Designing a minibinder against a Gallaecimonas DUF3293 protein

The binder covered a surface of the Gallaecimonas DUF3293 domain-containing protein where hydrophobic strand residues lay between a loop and a charged stretch of helix. Every structure and outcome described here was computed rather than measured.

Target sequence: MELWQLYQNTVFLMPKTPSRRLAFAIVTAHNPRGKALGEEANHYRDQRLEAELLGAGFHPLPLWGCSPDLKHREKSWAVVMAKTRAVELGLRLEQNAIYWVEQDRLYLVPCLLTEDECCLGRFSERLFDAELGGPGGF

Starting binder, 68 residues: MSIEDFSLDLKAKVVKFVLRKAAETMSPEELRRNYSAFKRFFSGTLSEEEFEKTFREFMEELERERSR

Computed backbone of the complex, before any changes:
Amino acid sequence: MELWQLYQNTVFLMPKTPSRRLAFAIVTAHNPRGKALGEEANHYRDQRLEAELLGAGFHPLPLWGCSPDLKHREKSWAVVMAKTRAVELGLRLEQNAIYWVEQDRLYLVPCLLTEDECCLGRFSERLFDAELGGPGGF
Amino acid sequence: MSIEDFSLDLKAKVVKFVLRKAAETMSPEELRRNYSAFKRFFSGTLSEEEFEKTFREFMEELERERSR
Repeated sequence: MELWQLYQNTVFLMPKTPSRRLAFAIVTAHNPRGKALGEEANHYRDQRLEAELLGAGFHPLPLWGCSPDLKHREKSWAVVMAKTRAVELGLRLEQNAIYWVEQDRLYLVPCLLTEDECCLGRFSERLFDAELGGPGGF
Repeated sequence: MSIEDFSLDLKAKVVKFVLRKAAETMSPEELRRNYSAFKRFFSGTLSEEEFEKTFREFMEELERERSR
């Protein structure tokens, strides 16, 4: 299965829902270029991303982007920032794509990949309230 | 976080999301014909019993939504 098609089926686990009026990006530092890293390396990259966002004055909210069978997941951040800045961040993090949410519409936005941006329907339909007591707090 | 840390309620909601996306292009009859493929996709995520219950609930919900 192509990575682009795989990304279209992602579900999101998040303890708190951003406002439906907001536009925001969902970005991860995990698994650059779609190549699996170990947990320790991904954790380090996630910590650096969080620190960068906070240091730049953003207010990132944690979430997990997960395969629809829930067997694979990537720690991610929902962050209000300009869409073009989010794409630049995704490129710098060597990500194949990022997500963009606008008025509850979810978009898959290419970074390293060359596919056309596509709408995946409503973000809220694939957003689930998971207590992140395990992953969100650690 | 492992699959074992997710509640059954969460797992059921995610299963229903997948089935609802499939329903955009598949009739209820087609969904039933593909039951085994969906069960196989979710093996390791839910027990057979849990998946069967969730699938049945989804089909009931779907058919209520589409009744005239």

At the start, the binder's N-terminal loop set Met1 against target Arg73, and Ile3 and Phe6 against target Leu70. Its first helix laid Leu10, Val14 and Phe17 across the target's hydrophobic patch of Val11, Leu13 and Phe128. The end of its second helix and the following loop met the target loop from Pro68 to Lys71. Each variant was made from the best design so far, the template, and compared with it.

1. Upon changing methionine 1 to aspartate and valine 14 to tryptophan, the complex was predicted to form far less readily. Binder Val14 had nestled among target Val11, Pro68, Leu70 and Phe128, while binder Met1 had lain along target Arg73. The variant could not be placed reliably. An indole may have been too large for the valine's site, though the new terminal charge could also have mattered.

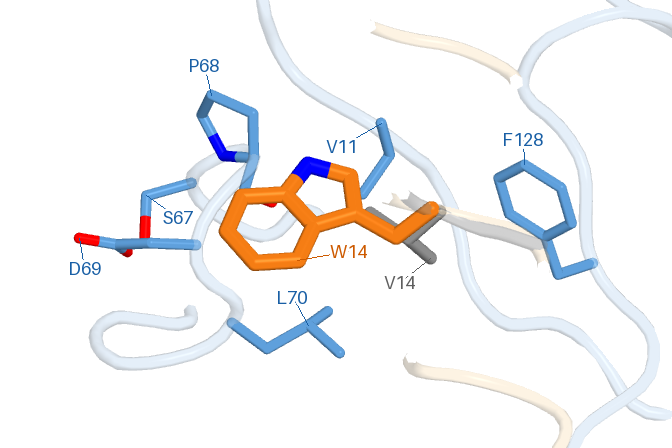
Valine 14 to tryptophan, laid onto the template's pose, with the old side chain gray, the new one orange, and target residues including Val11, Pro68, Leu70 and Phe128 blue. In every panel, a dashed line is a polar contact in that particular model; only those that persist from model to model count as bonds in the text.

2. In this binder, changing serine 2 to glutamine and lysine 21 to leucine reduced predicted binding. Binder Gln2 lost the serine's faint contact with target Arg73, Leu21 only grazed target Asn9, and binder Val14 left target Pro68. The lysine had sat near the like charge of target Arg126, but any relief from repulsion brought no net benefit.

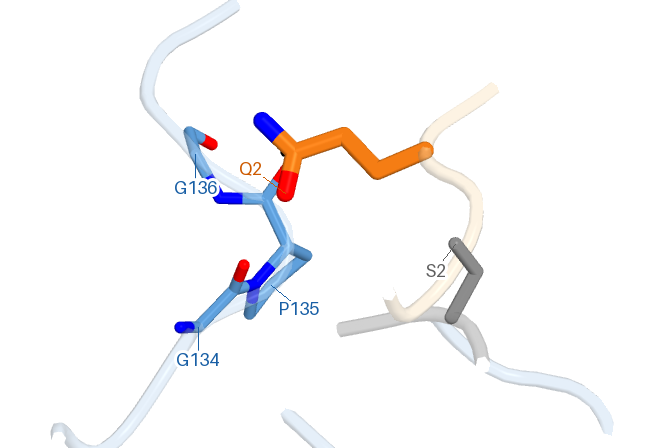
Serine 2 to glutamine near target Gly134, Pro135 and Gly136, with the old binder laid onto the new pose.

3. For the variant with serine 2 to threonine and phenylalanine 17 to valine, computed affinity declined sharply, and no dependable binding mode emerged. Binder Phe17 had spanned target Val11, Glu125, Arg126 and Phe128, a reach that valine lacks. Since the serine had hardly engaged the target, the missing ring was the likelier cause.

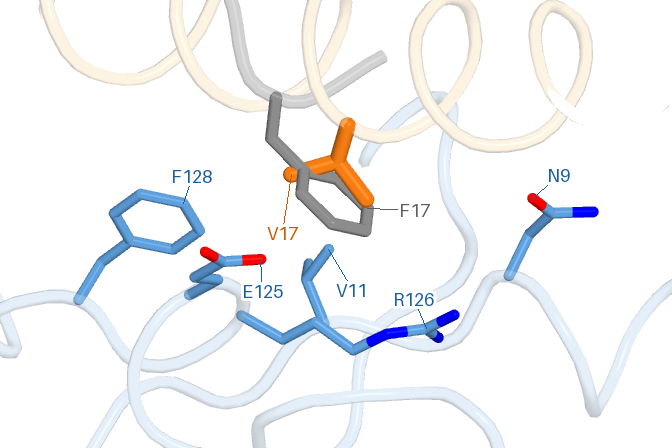
Phenylalanine 17 to valine, with target Val11, Glu125, Arg126 and Phe128.

4. After changing methionine 1 to tryptophan and threonine 45 to isoleucine, the binder showed a loss in predicted affinity. Its Trp1 spread over target Leu13, Trp64, Cys66, Arg73 and Leu132 but lacked the backbone hydrogen bond to that arginine. Binder Ile45 met target Leu70 without a hydroxyl for the backbone of target Asp69, and binder Ser43 lost its bond to target Lys71. The added nonpolar contact apparently did not repay these losses.

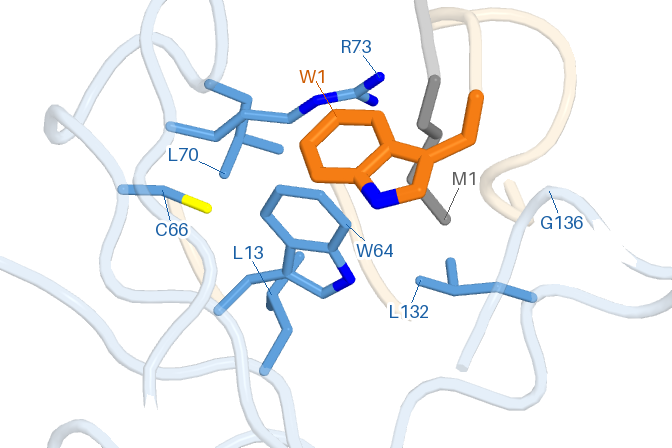
Methionine 1 to tryptophan, with target Leu13, Trp64, Cys66, Arg73 and Leu132.

5. With valine 14 changed to methionine and glycine 44 to aspartate, binding was expected to be essentially untouched. Binder Met14 kept target Val11, Leu70 and Phe128 but gave up Pro68. Binder Asp44 formed a salt bridge with target Lys71, while the backbone of binder Ser43 released that lysine. Gains and losses may have cancelled, and the starting design remained the template.

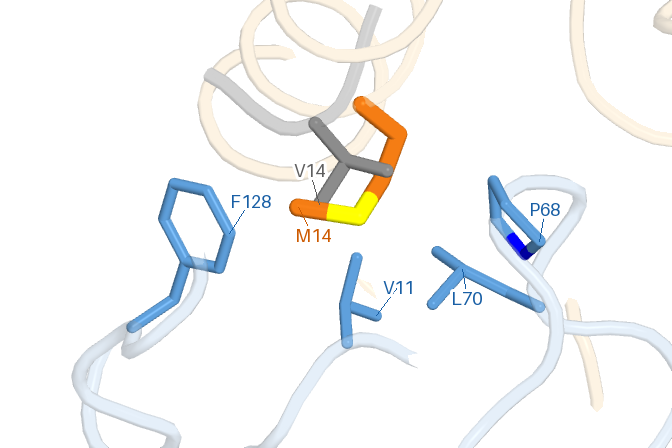
Valine 14 to methionine, with target Val11, Pro68, Leu70 and Phe128.

6. For methionine 1 to leucine and phenylalanine 17 to tryptophan, predicted binding was higher. Binder Leu1 preserved the backbone bond to target Arg73 and added contact with target Trp64. Binder Trp17 stayed on target Val11, Arg126 and Phe128, exchanging Glu125 for Asn9, and binder Thr45 reached target Leu70. The broader ring plausibly covered the patch's edge better, though either change could have helped. Both entered the template.

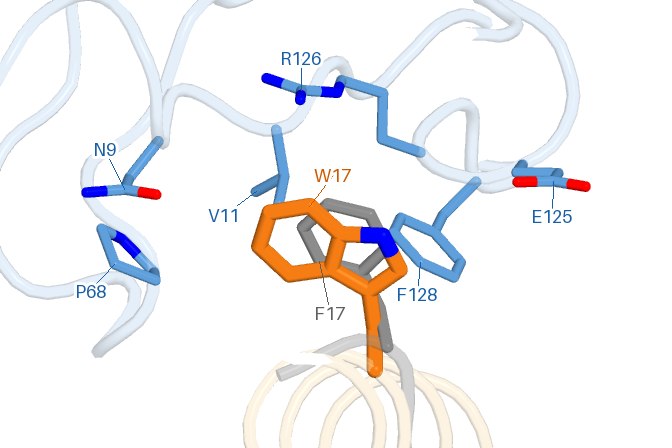
Phenylalanine 17 to tryptophan, with target Asn9, Val11, Arg126 and Phe128.

7. Upon changing isoleucine 3 to leucine and valine 14 to alanine, the modelled complex formed much less readily. The binder sat differently, with its Leu3 on target Ser124 and Phe128 instead of Leu70, and its Ala14 touching only target Phe128. Trimming the central valine may have removed a contact that held the helix in register.

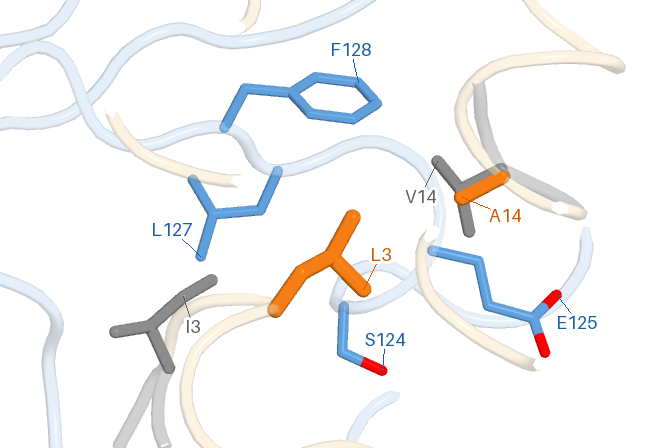
Valine 14 to alanine and isoleucine 3 to leucine near target Ser124 and Phe128, with the old binder laid onto the new pose.

8. Changing valine 14 to alanine and phenylalanine 42 to methionine greatly reduced predicted binding. Binder Ala14 reached only target Leu70, while binder Met42 still met target Asp69. Target Pro68 gained binder Val18 but lost binder Phe41. This second setback with alanine suggested that a methyl group underfilled the site, although alanine was never tried alone.

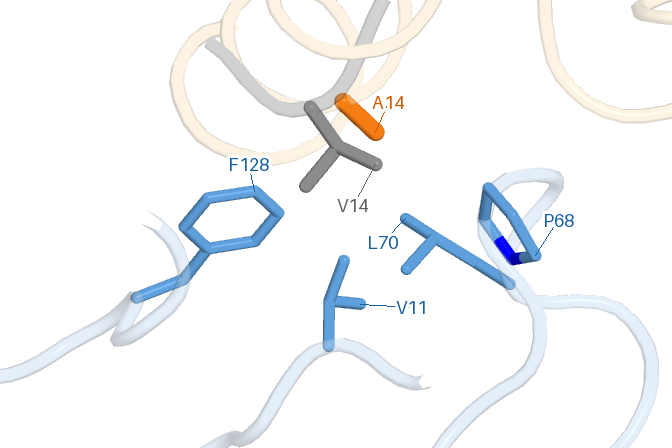
Valine 14 to alanine, with target Val11, Pro68, Leu70 and Phe128.

9. For the variant with leucine 10 to tyrosine and lysine 21 to glutamine, computed affinity fell steeply. Binder Tyr10 lay against target Leu13 and Phe128 just as leucine had, and binder Gln21 found no lasting partner. The contacts did not explain so large a loss.

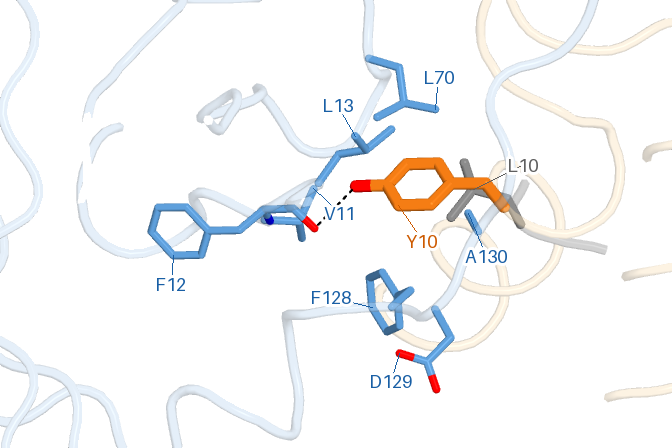
Leucine 10 to tyrosine, with target Leu13, Phe128, Asp129 and Ala130.

10. After changing isoleucine 3 to tyrosine and phenylalanine 6 to isoleucine, the binder lost predicted affinity relative to the template. Its Tyr3 merely brushed target Leu70, and its Ile6 kept target Leu13 and Leu70 but not Arg73. Binder Val14 left target Val11 and binder Trp17 left target Asn9, although the backbone of binder Phe41 gained a bond to target Lys71. Tyrosine may have fitted the target leucine less well than an aliphatic chain did.

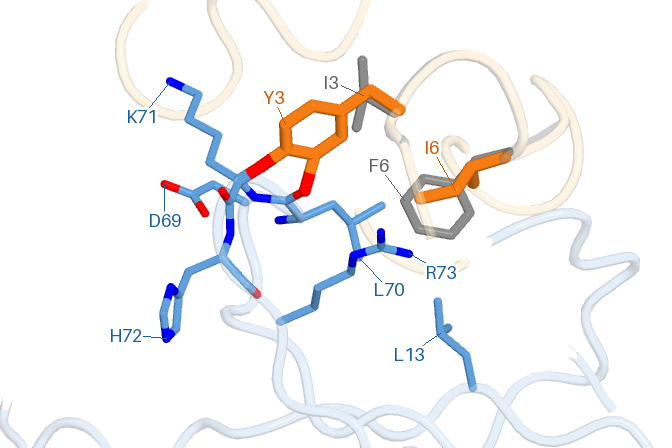
Phenylalanine 6 to isoleucine and isoleucine 3 to tyrosine, with target Leu13, Leu70 and Arg73.

11. With phenylalanine 6 changed to tryptophan and phenylalanine 42 to leucine, binding was expected to be severely compromised. Binder Phe6 had fitted among target Leu13, Leu70 and Arg73, and binder Phe42 had rested on target Asp69. The new arrangement was too uncertain to read, leaving crowding at position 6 and loss of the ring at 42 both possible.

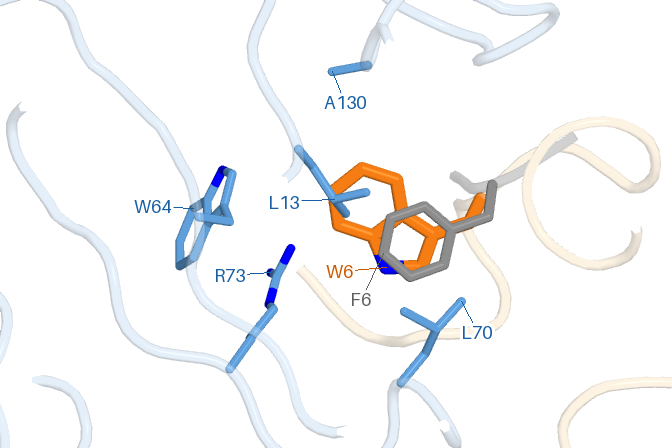
Phenylalanine 6 to tryptophan, with target Leu13, Trp64, Leu70 and Arg73.

12. For phenylalanine 6 to isoleucine and phenylalanine 41 to tyrosine, modelled binding was higher. Binder Ile6 held target Leu13 and Leu70, while binder Tyr41 kept target Pro68 and Asp69 and bonded through its backbone to target Lys71. Binder Trp17 also reached target Pro68, and binder Lys21 hydrogen-bonded to target Asn9. Variant 10 had shared Ile6, so the difference lay in keeping Ile3, adding Tyr41, or both. This became the template.

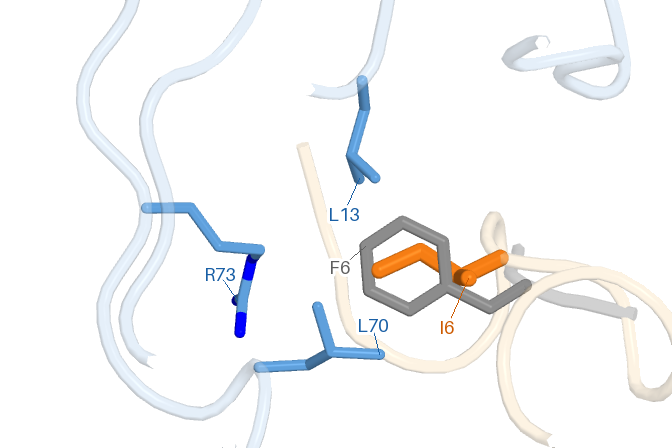
Phenylalanine 6 to isoleucine, with target Leu13, Leu70 and Arg73.

13. Upon changing leucine 10 to arginine and valine 14 to asparagine, the complex was predicted to form far less readily, with no trustworthy placement. Binder Leu10 had covered target Leu13, Phe128 and Ala130, and binder Val14 had likewise had wholly nonpolar partners. Burying a charge and an amide there would probably have cost hydration with little in return.

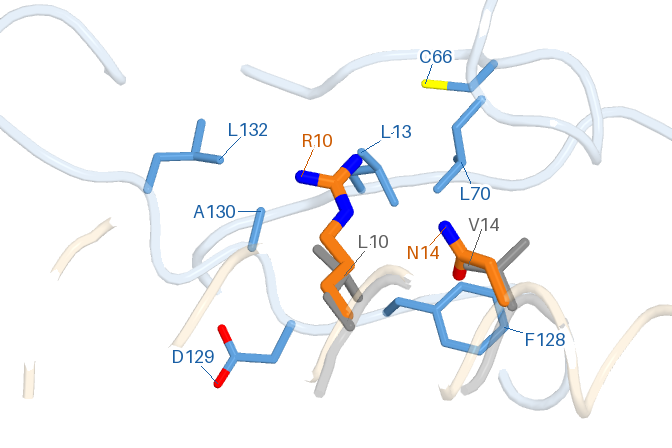
Valine 14 to asparagine and leucine 10 to arginine, laid onto the template's pose near target Leu13, Leu70, Phe128 and Ala130.

14. In this binder, changing lysine 11 to leucine and lysine 21 to histidine strongly reduced predicted binding and left the docking unresolved. Binder Lys11 had leaned on target Leu70, and binder Lys21 had bonded to target Asn9. Histidine may have been too short for that bond, but its effect could not be separated from the leucine's.

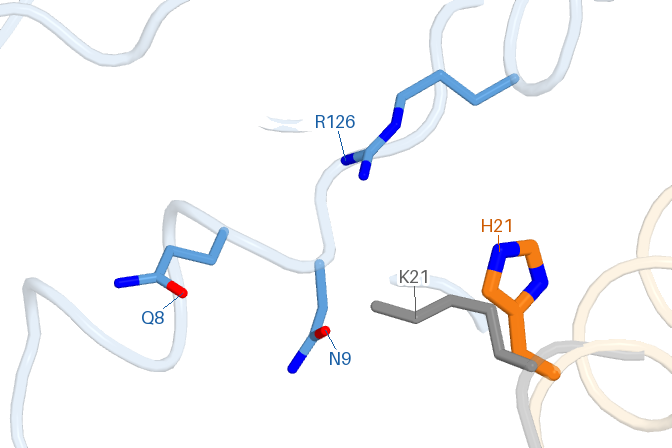
Lysine 21 to histidine, with target Gln8, Asn9 and Arg126.

15. For the variant with leucine 1 to valine and valine 18 to methionine, computed affinity declined. Binder Val1 still touched target Trp64 and Leu132 and kept its backbone bond to target Arg73, but no longer lay against that arginine. Binder Met18 simply retained target Pro68. The shorter reach at position 1 was a plausible cause.

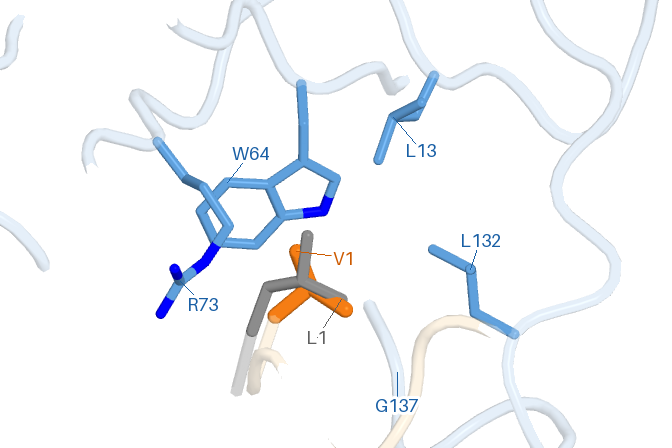
Leucine 1 to valine, with target Trp64, Arg73 and Leu132.

16. After changing lysine 21 to arginine and tyrosine 41 to methionine, predicted affinity was about level with the template's. Binder Arg21 preserved the bond to target Asn9, and binder Met41 maintained the contacts with target Pro68, Asp69 and Lys71. Binder Trp17 traded target Asn9 for a bond to the backbone of target Glu125, while binder Val14 lost target Val11 and Pro68. The replacements seemed adequate substitutes, but neither was carried forward.

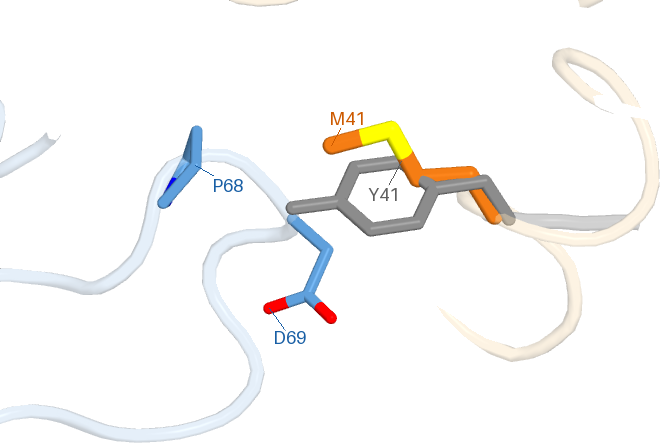
Tyrosine 41 to methionine, with target Pro68 and Asp69.

17. With isoleucine 3 changed to leucine and leucine 10 to threonine, binding was expected to improve. Binder Leu3 stayed on target Leu70. Binder Thr10 gave up nonpolar contact with target Leu13, Phe128 and Ala130 and instead hydrogen-bonded to the backbone of target Asp129. A small hydroxyl-bearing residue may have suited this strand edge, even though binder Val14 lost target Val11 and Pro68, and binder Trp17 also left that proline. Both changes joined the template, their shares unresolved.

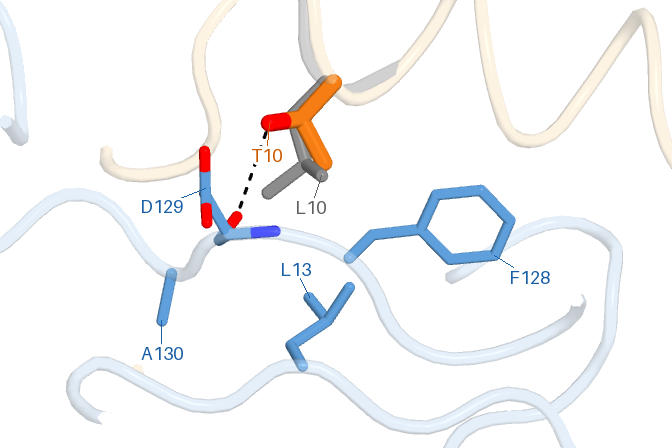
Leucine 10 to threonine, with target Leu13, Phe128, Asp129 and Ala130.

18. For leucine 1 to valine and isoleucine 6 to glutamine, predicted binding was much lower. Binder Val1 lost target Trp64 and the backbone bond to target Arg73, while binder Gln6 left target Leu70 and bonded to the backbone of target Glu131. Binder Ser2 and Leu3 found new partners, but binder Tyr41 lost target Pro68 and a bond it had made in the template to the backbone of target Asp69. The N-terminal loop seemed to have rearranged at the expense of established contacts.

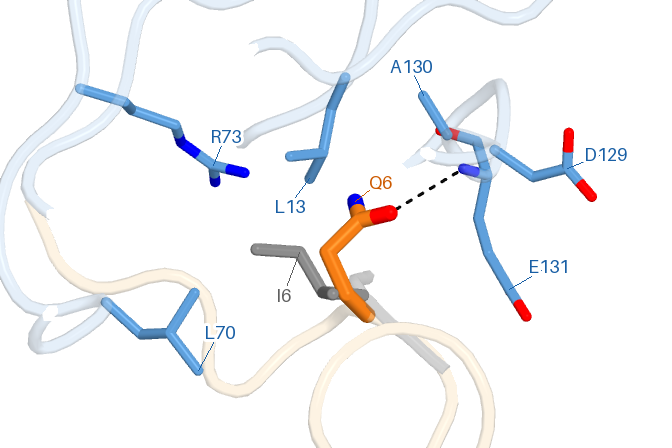
Isoleucine 6 to glutamine, with target Leu13, Leu70, Arg73 and Glu131.

19. Upon changing lysine 13 to glutamate and arginine 40 to histidine, the modelled complex formed far less readily. Binder Glu13 still touched target Phe128, and neither residue at binder position 40 engaged the target consistently. Yet the binder shifted, and its Tyr41 lost the bond to target Asp69. Losing positive charge near the target's acidic residues may have mattered, but the contacts gave no clear explanation.

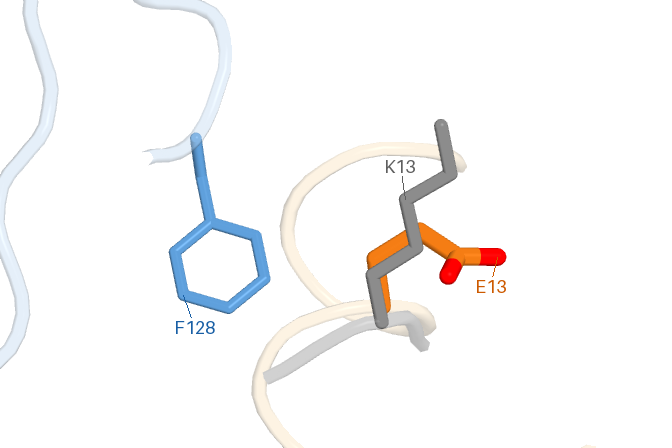
Lysine 13 to glutamate, with target Phe128.

The best design overall was variant 17, with a confidently modelled interface and far better predicted binding than the start. It carried Leu1, Leu3, Ile6, Thr10, Trp17 and Tyr41 in place of the original residues.

Final binder: LSLEDISLDTKAKVVKWVLRKAAETMSPEELRRNYSAFKRYFSGTLSEEEFEKTFREFMEELERERSR

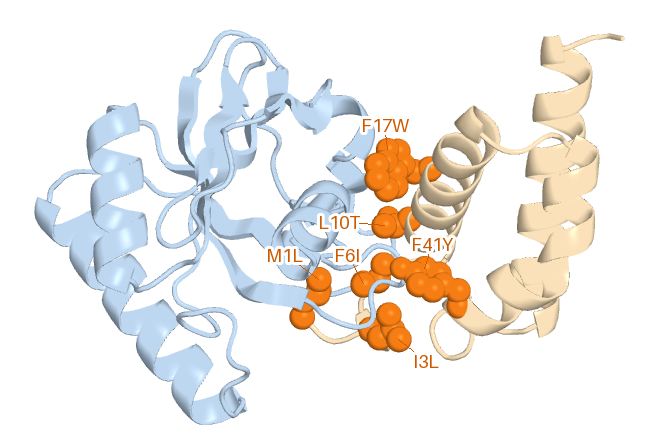
The final complex, with the target pale blue, the binder pale orange and side chains that differ from the start as orange spheres.

Because changes came in pairs, the preferences at single binder positions remained inferences. On the first helix, the predictions favored a medium-sized hydrophobic residue at 14, valine or possibly methionine, against target Leu70 and Phe128, and a broad aromatic at 17 over target Val11, Arg126 and Phe128. They favored threonine at 10, within reach of the backbone of target Asp129, and retaining lysines at 11 and 13 and a long basic residue at 21, despite nearby target Arg126.

In the N-terminal loop, they favored leucine at 1 against target Trp64 and Arg73, and aliphatic residues at 3 and 6 around target Leu70. Along the target loop from Pro68 to Lys71, they favored tyrosine or methionine at binder position 41, phenylalanine at 42, and hydrogen bonds from the backbone of 43 and the threonine at 45.

The predictions argued against alanine, tryptophan or asparagine at 14, valine at 1 or 17, tryptophan or aspartate at 1, tyrosine at 3, tryptophan or glutamine at 6, and tyrosine or arginine at 10. Overall, they favored side chains sized to the hydrophobic patch, with the hydrogen bonds around its rim left intact.